# Substitutions in a minibinder against a plant leucine-rich repeat protein

The surface covered by this binder lay near the start of the target chain: mostly loops, with a little strand and helix, where hydrophobic side chains sat beside basic and polar ones. The target was a leucine-rich repeat-containing N-terminal plant-type domain-containing protein from Pentapetalae, and the binder was a helical miniprotein of 76 residues.

Target sequence: MLKHRVLKNQNLQGSLPPDLSRFPYLQEIDLSRNYLNGTIPREWGATQMVNISMVGNRFTGPIPKEIGNISTLVNFTVEFNQFSGVLPPELGNLSRLEKLHLTSNKFTGPLPAAFEKLTALKDFRIGDNQFTGEIPNLIQNWTNLQKLVIQGSGLSGPIPPGIAVLEKMTDLRISDLQGNGTGAPFPPLANLTKLKILILRSCNIIGRIPDFVGEFTSLKTLDLSFNKLDGEIPDNFLGVKQAAYIYLTGNQLNGTVPDWIIKDGKSV

Starting binder: GKLKVDDKKLAKILEKEGFDQQDISIAFFLAALMTDEQFEQLYKKKVIDSDDDDDDLDEDEKIIIQMLKAIAEAKV

In silico complex, binder last:
Amino acid sequence: MLKHRVLKNQNLQGSLPPDLSRFPYLQEIDLSRNYLNGTIPREWGATQMVNISMVGNRFTGPIPKEIGNISTLVNFTVEFNQFSGVLPPELGNLSRLEKLHLTSNKFTGPLPAAFEKLTALKDFRIGDNQFTGEIPNLIQNWTNLQKLVIQGSGLSGPIPPGIAVLEKMTDLRISDLQGNGTGAPFPPLANLTKLKILILRSCNIIGRIPDFVGEFTSLKTLDLSFNKLDGEIPDNFLGVKQAAYIYLTGNQLNGTVPDWIIKDGKSV
Amino acid sequence: GKLKVDDKKLAKILEKEGFDQQDISIAFFLAALMTDEQFEQLYKKKVIDSDDDDDDLDEDEKIIIQMLKAIAEAKV
């Protein structure tokens, strides 16, 4: 039964009700694609919700720390709103959280250190925000992670070497890392053999493209554009020929580009 | 103003129609979300102005129409 979706795209307006005594059995709600406004009431922290989607509304203000009290929460998606402020560290208490999507909001500040505790995370997306600080090493604790999207987040590099342990990753998308030009080498992704999408665009990466990139035979998209990569394309690069999209433009690569790579418009 | 609904009546109507407690909670949420004006606008769009031929409606549309009719009947 998918009745939790009946409120999706219904032209709903107004603010969220704070009184939860009327909703004792509410576990799943999908409010996406409406015109709802206001803030998330702190009273929602007293619920037993499992899945909450608020994608594509007009919500504002911070995520209340009381959301961290919803110990049953598995999916929390609030993309495409005007949420703001810093992320409350209490979200780190959501030990069952698998999906946290915050993309396209006005969040600020660093990722909280308490997020190291989100060990059930499978899908983390924070693109198009105003975060500060570095991509934190704590992501190494997210050993179930399959999708990481940090595109235009405001965060700076380097990409932490702890990413090497995230072997379930299929979608890695990082772009537009902030920073003043101290480059970092290509992150150690050799064991991420399940990658289907690898985007490391404008990440201030220096050095050569490593040979292990040629081992990513499941890739559909490879985008390494607008870095400081140099040297020649690796001898084994034929291993990614199955990829529909390969973007290497805006680097300092030399040597010849194999014929099978050549695509018009060496950009997105 | 706020939409006022007899919660016990709303629950009984929806239980009779086969909704479980999660679904009844969604109907309570919908009622709590709306003002009288917003309810009337949505009711007009979904119930009054729509073609009620079940063959033309998807499952989600049938469900929200049922919820709106139940809310209308349970209005205070």
């Amino acid at each position: 039964m998918l009745k939790h979706r009946v409120l999706k795209n219904q032209n709903l307006q107004g603010s969220l009700p704070p009184d939860l005594s009327r909703f004792p059995y509410l576990q799943e709600i999908d409010l996406s694609r409406n015109y709802l406004n206001g803030t998330i009431p702190r009273e929602w922290g007293a619920t037993q919700m499992v899945n909450i989607s608020m994608v594509g509304n007009r919500f504002t203000g911070p995520i209340p720390k009381e959301i961290g009290n919803i110990s049953t929460l598995v999916n929390f998606t609030v993309e495409f709103n005007q949420f703001s402020g810093v992320l409350p560290p209490e979200l780190g208490n959501l030990s069952r959280l698998e999906k946290l999507h915050l993309t396209s909001n006005k969040f600020t500040g660093p990722l909280p250190a308490a997020f190291e505790k989100l060990t059930a995370l499978k899908d983390f997306r924070i693109g198009d925000n105003q975060f500060t600080g570095e991509i934190p090493n704590l992501i190494q604790n997210w050993t179930n992670l399959q999708k990481l999207v940090i595109q235009g987040s405001g965060l700076s590099g380097p990409i932490p070497p702890g990413i090497a342990v995230l072997e379930k990753m299929t979608d890695l998308r990082i772009s537009d890392l902030q920073g003043n030009g101290t480059g970092a080498p290509f992150p150690p992704l050799a064991n991420l053999t399940k990658l289907k999408i690898l985007i490391l665009r404008s990440c201030n990466i220096i050095g050569r493209i490593p040979d292990f990139v040629g081992e990513f035979t499941s890739l559909k998209t490879l985008d390494l554009s607008f870095n400081k990569l140099d040297g020649e394309i690796p001898d084994n690069f034929l291993g990614v020929k199955q990829a529909a999209y390969i973007y290497l433009t805006g680097n300092q690569l030399n040597g010849t580009v194999p014929d099978w790579i050549i695509k018009d418009g060496k950009s997105v | 103003g706020k939409l006022k609904v007899d919660d016990k009546k709303l629950a009984k109507i929806l239980e009779k129609e086969g909704f479980d407690q999660q679904d009844i909670s969604i109907a309570f949420f919908l009622a709590a979300l709306m003002t009288d004006e917003q309810f009337e606008q949505l009711y007009k769009k979904k119930v009054i102005d729509s073609d009620d031929d079940d063959d033309d409606l998807d499952e989600d549309e049938k469900i929200i129409i049922q919820m709106l009719k139940a809310i209308a009947e349970a209005k205070v």

All structures and binding effects described here were computed, not measured. Each round was compared with the parent sequence, meaning the best design up to that point.

## Round 1: D to W at position 23, F to S at position 28, L to I at position 30

Given these substitutions in helix 2, the model expected diminished binding. W23 traded the aspartate's salt bridge with target K3 for contact with V6, while S28 and I30 still met target F23 and L7, respectively. Binder Q22 also lost its hydrogen bonds to the target backbone at Q27 and E28. No single substitution could be blamed.

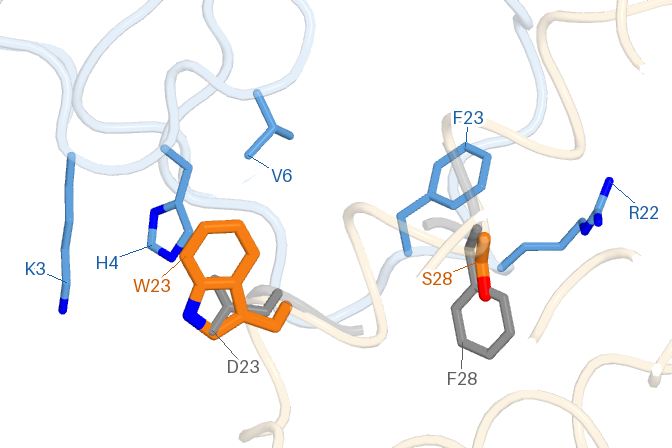
D to W at position 23 and F to S at position 28 near target K3, V6 and F23, with old side chains gray, new ones orange and target residues blue. Each close-up shows one of several predicted models, with close polar atoms joined by dashes; some don't hold up in repeat predictions, and the text doesn't count them.

## Round 2: D to Y at position 23

With tyrosine alone, predicted binding came out stronger than for the parent sequence. The salt bridge to target K3 went again, but Y23 lay against H4 and V6, and binder Q22 picked up contact with H4. Covering these residues with a ring was apparently worth more than an exposed charge pair. Y23 was carried forward.

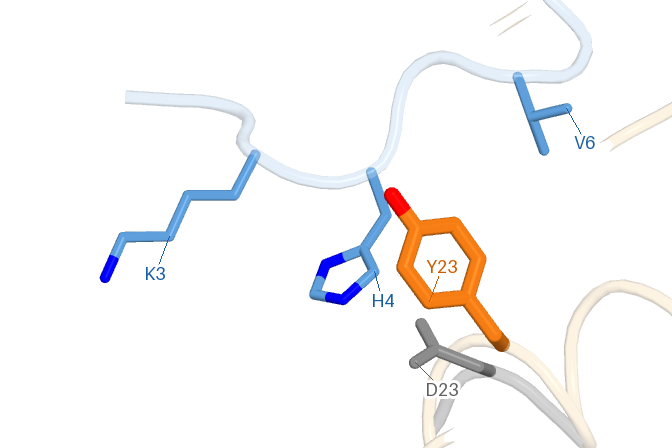
D to Y at position 23, with target K3, H4 and V6.

## Round 3: S to N at position 25, F to L at position 28, F to N at position 29

The predicted call on this helix 2 trio was sharply reduced binding, and the model could not place the binder reliably. In the parent sequence, S25 touched target L26, F28 touched F23, and F29 sat among L7, P17, L20, I29, L31 and W44. Putting a polar amide in that greasy pocket was the likeliest cause, though it was not isolated.

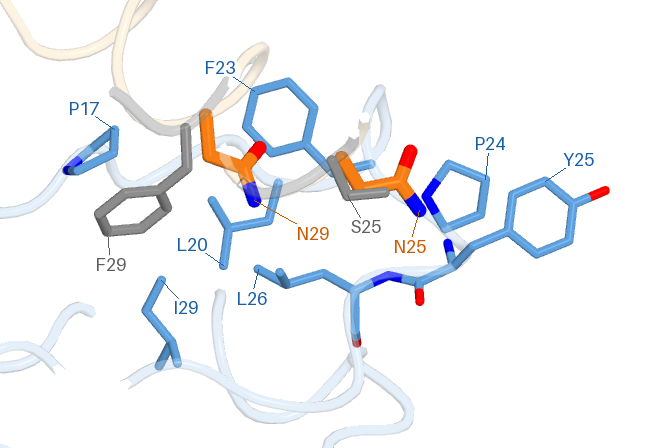
F to N at position 29 and S to N at position 25, laid onto the earlier pose near target P17, L20, F23, L26 and I29.

## Round 4: Y to T at position 23, I to S at position 64, M to L at position 67

By the model's reckoning, this variant was a far weaker binder than the parent sequence. T23 met target K3 in place of H4 and V6. In helix 4, S64 only grazed V6 and Q10, and L67 only grazed V6, where the old side chains had made firm contact. Together, the substitutions probably left V6 too poorly covered.

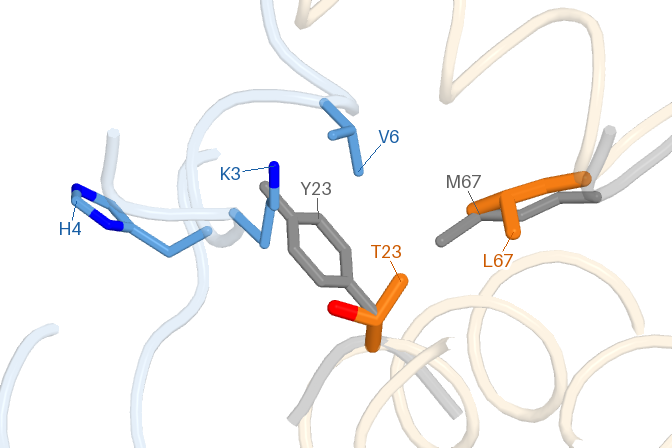
Y to T at position 23 and M to L at position 67, with target K3, H4 and V6.

## Round 5: M to F at position 67

This variant's affinity was estimated to be higher than that of the parent sequence. Like the methionine, F67 rested on target V6, while binder Y23 lost its own contact there. No new partner explained the gain, but a broad, rigid ring may cover valine better than a flexible chain does. F67 was kept.

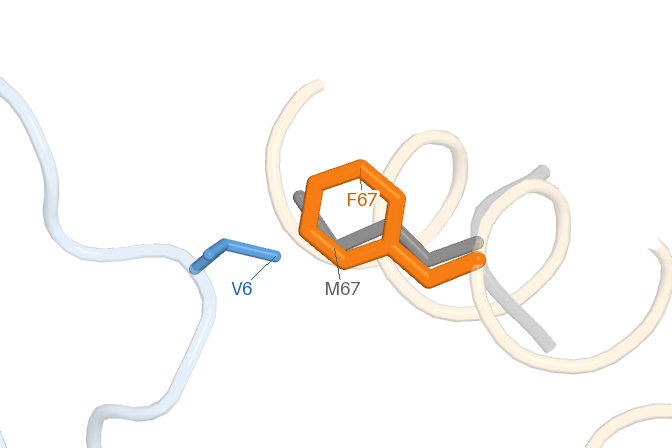
M to F at position 67, with target V6.

## Round 6: D to E at position 7, L to F at position 10, Q to E at position 21

On this prediction, these substitutions made binding weaker. E7 in helix 1 preserved the salt bridge with target R22, and E21 in helix 2 still lay against Y25. Binder position 10 had no consistent target contact before or after, so the contacts left the loss unexplained.

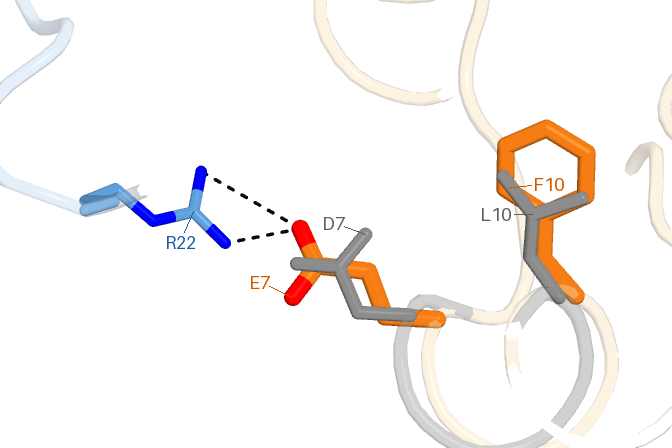
D to E at position 7 and L to F at position 10, with target R22.

## Round 7: Q to W at position 22, F to W at position 29, A to V at position 32

Given these larger helix 2 side chains, the model expected greatly diminished binding and found no dependable arrangement for the complex. Q22 had hydrogen-bonded to the target backbone at Q27 and E28, F29 had occupied the hydrophobic pocket, and A32 had sat against P17 and F23. Crowding or lost hydrogen bonds could each have been responsible.

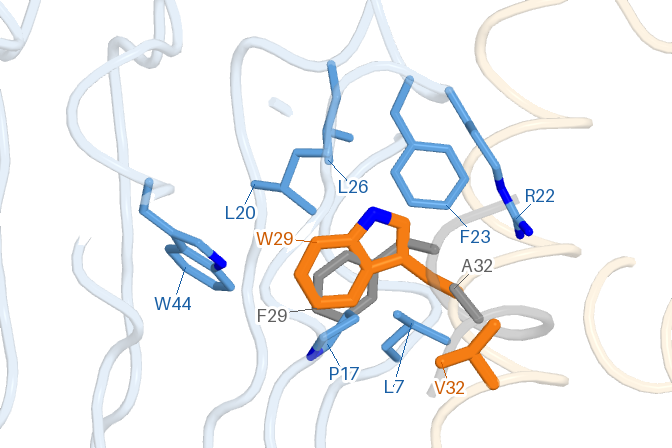
F to W at position 29 and A to V at position 32, with target L7, P17, F23 and W44.

## Round 8: Q to E at position 21, F to H at position 29, L to I at position 42

With these substitutions, predicted binding came out far weaker than for the parent sequence, and the binder's placement was uncertain. Q21 had touched target Y25, and L42 in helix 3 had only brushed Q10 and L12. Suspicion fell mainly on position 29, since histidine is smaller and more polar than phenylalanine and seemed ill suited to the pocket.

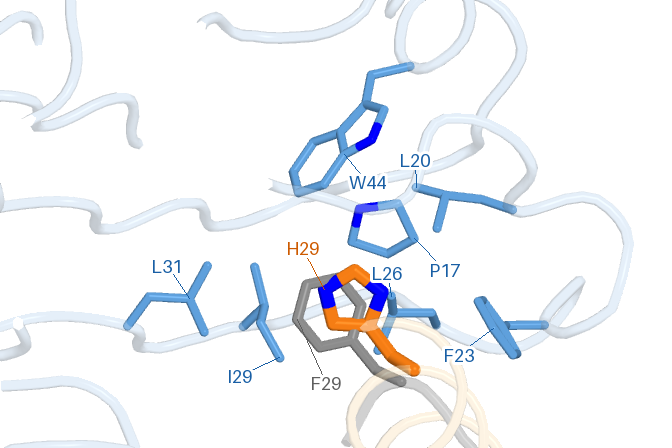
F to H at position 29, laid onto the earlier pose among target P17, L20, I29, L31 and W44.

## Round 9: I to L at position 26

The predicted call for this helix 2 substitution was essentially no change in binding. The isoleucine had touched target H4, L7 and I29, whereas the leucine touched V6, L26 and I29. A similarly sized hydrophobic residue apparently served equally well. The parent sequence kept I26.

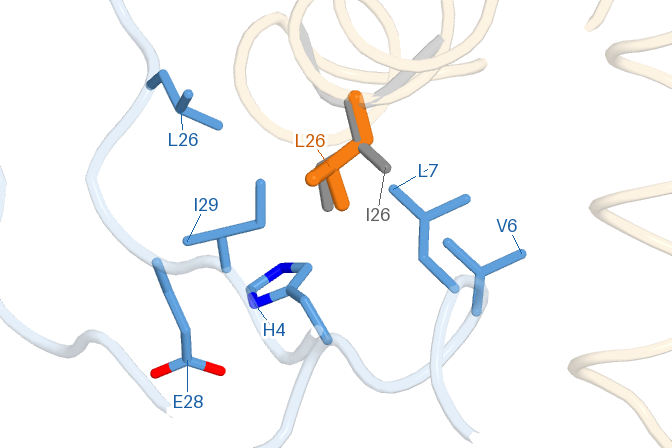
I to L at position 26, with target H4, V6, L7, L26 and I29.

## Round 10: I to H at position 63

By the model's reckoning, the histidine variant was about as good a binder as the parent sequence. Both side chains leaned from helix 4 onto target V6, suggesting that this position could tolerate some polarity. I63 stayed.

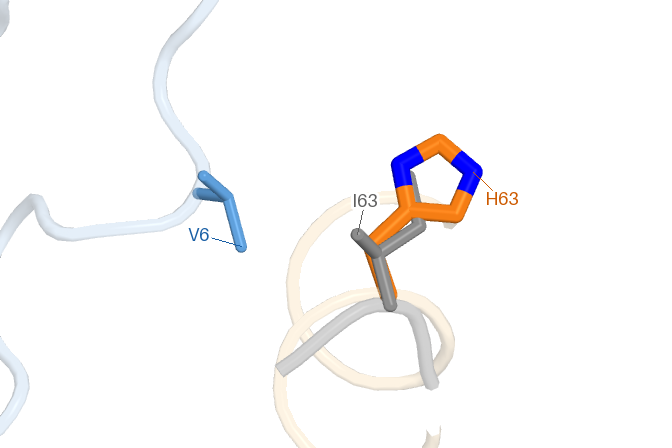
I to H at position 63, with target V6.

## Round 11: D to N at position 60

This variant's affinity was estimated to be close to that of the parent sequence. The neutral amide in helix 4 lost the salt bridge with target R5 but still touched V6. That charge pair therefore seemed to contribute little. D60 was retained.

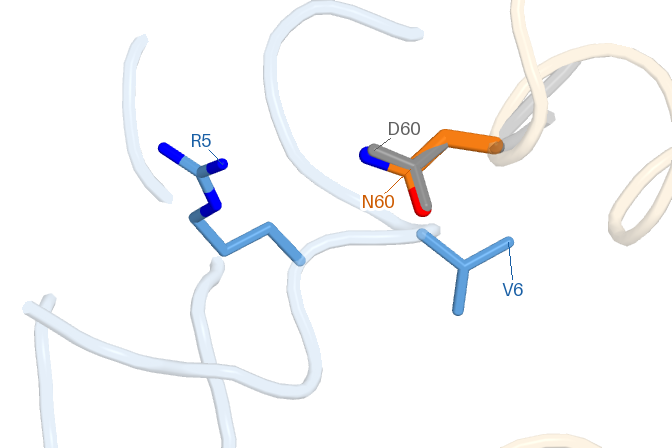
D to N at position 60, with target R5 and V6.

## Round 12: D to E at position 7

On this prediction, glutamate alone made binding about the same, and it was not adopted in this round. The longer acid still formed the salt bridge with target R22. This pointed to F10, E21 or the combination as the source of the loss in round 6.

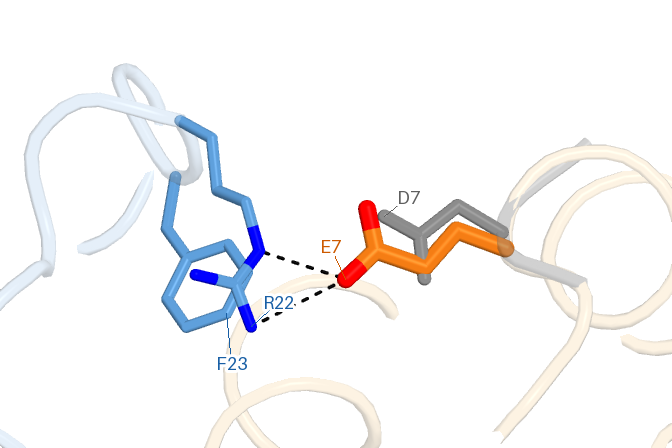
D to E at position 7, with target R22 and F23.

## Round 13: D to A at position 7, K to I at position 45, K to Q at position 46

Given these substitutions, the model expected much poorer binding and could not settle on a position for the binder. Alanine removed the acid that had paired with target R22. In helix 3, K46 had hydrogen-bonded to target Q10, while K45 had only skimmed N11. Disturbing both polar links may have mattered, but their effects could not be separated.

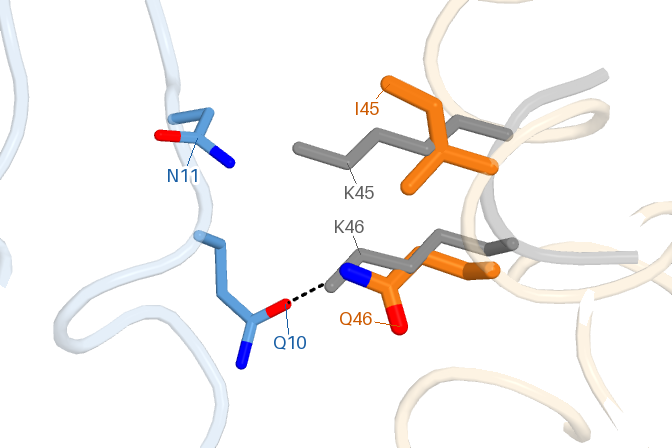
K to Q at position 46 and K to I at position 45, with target Q10 and N11.

## Round 14: D to E at position 7, M to L at position 34, I to F at position 64

With this set, predicted binding came out stronger than for the parent sequence, and all three substitutions were carried forward. F64 kept the isoleucine's contacts with target V6 and Q10 and also reached L7. L34, in a loop, brushed target L12, where methionine had made no lasting contact. Binder Q38 gained a hydrogen bond to the target backbone at Q13. E7 still paired with R22 and had been neutral alone, so the gain plausibly came from F64, L34 or both.

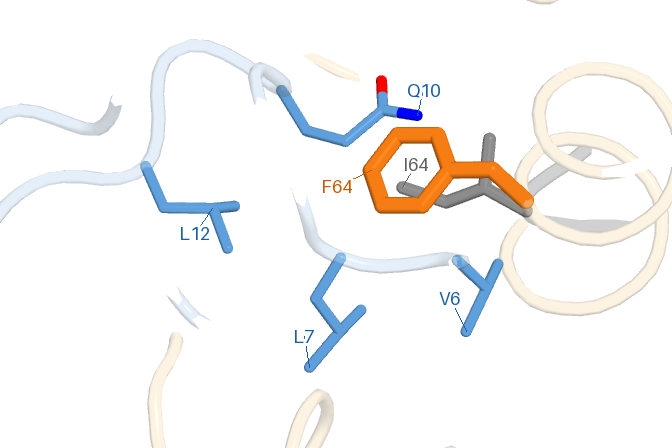
I to F at position 64, with target V6, L7, Q10 and L12.

## Round 15: I to T at position 26

The predicted call for threonine was reduced binding. I26 had touched target H4, V6, L7 and I29, but T26 reached only L7, and binder A32 lost contact with F23. Since leucine had been tolerated, this position appeared to need hydrophobic bulk more than isoleucine's exact shape. I26 stayed.

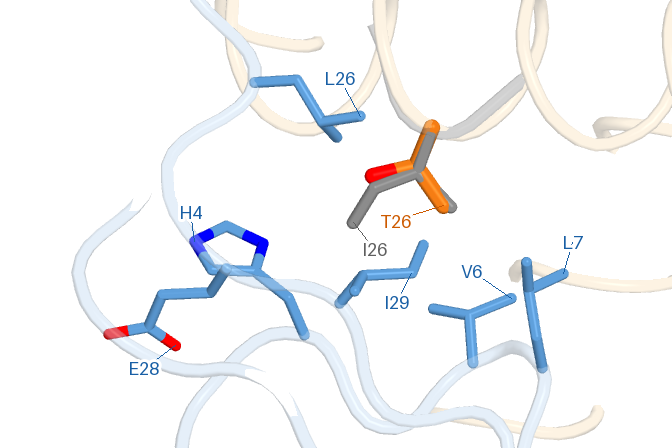
I to T at position 26, with target H4, V6, L7 and I29.

## Round 16: L to Y at position 34

By the model's reckoning, the tyrosine variant was a far weaker binder than the parent sequence. Like leucine, Y34 only brushed target L12. Binder F64 gained contact with L12, but Q38 lost its hydrogen bond to Q13. The bulky ring may have displaced the loop, although these small changes did not fully explain so large a drop.

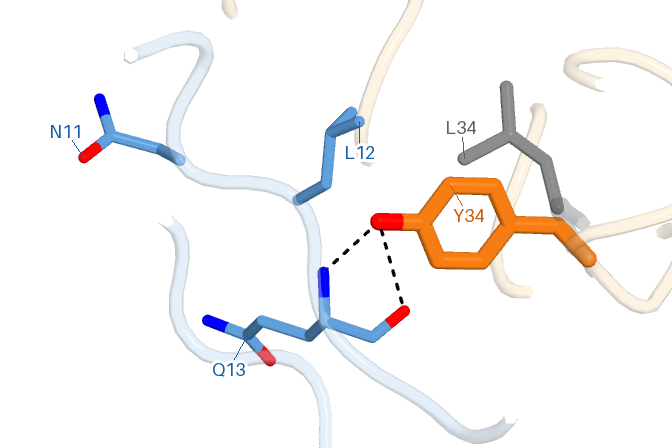
L to Y at position 34, with target N11, L12 and Q13.

## The final design and the target's preferences

The best design came from round 14. It differed from the start by E7, Y23, L34, F64 and F67, and was predicted to bind far better, with a confidently modelled interface.

Final binder: GKLKVDEKKLAKILEKEGFDQQYISIAFFLAALLTDEQFEQLYKKKVIDSDDDDDDLDEDEKIFIQFLKAIAEAKV

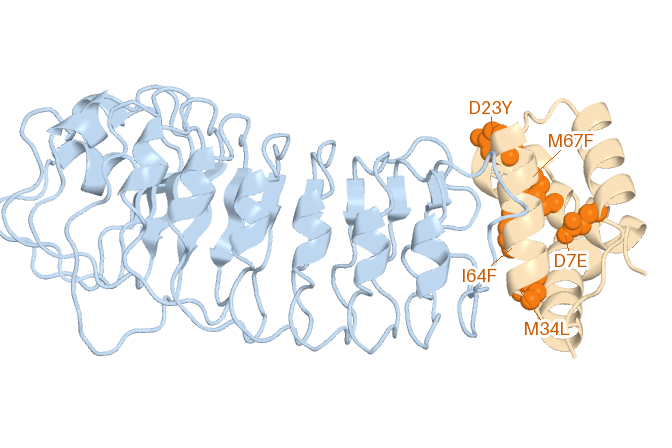
The final complex, with the target pale blue, the binder pale orange and side chains that differ from the start as orange spheres.

The predictions favored a hydrophobic center on binder helix 2: F29 in the pocket around target L7, P17, I29, L31 and W44, isoleucine or leucine at position 26, and F28, L30, A32 and L33 alongside. Every variant replacing F29 fared far worse, though each carried other substitutions too.

They also favored aromatic cover for the start of the target chain, with binder Y23 against H4 and F67 against V6. F64 against V6, L7 and Q10 fitted that pattern but was never tested alone.

Around the edge, the best design had an acid at position 7 for target R22, K46 and E61 hydrogen-bonded to Q10, and Q22 and Q38 bonded to the target backbone. The salt bridges to target K3 and R5 appeared dispensable. The predictions argued against a small polar residue at binder position 26, tyrosine at position 34, and combinations that disturbed the F29 pocket, uncovered target V6, or altered the partners of R22 and Q10 together.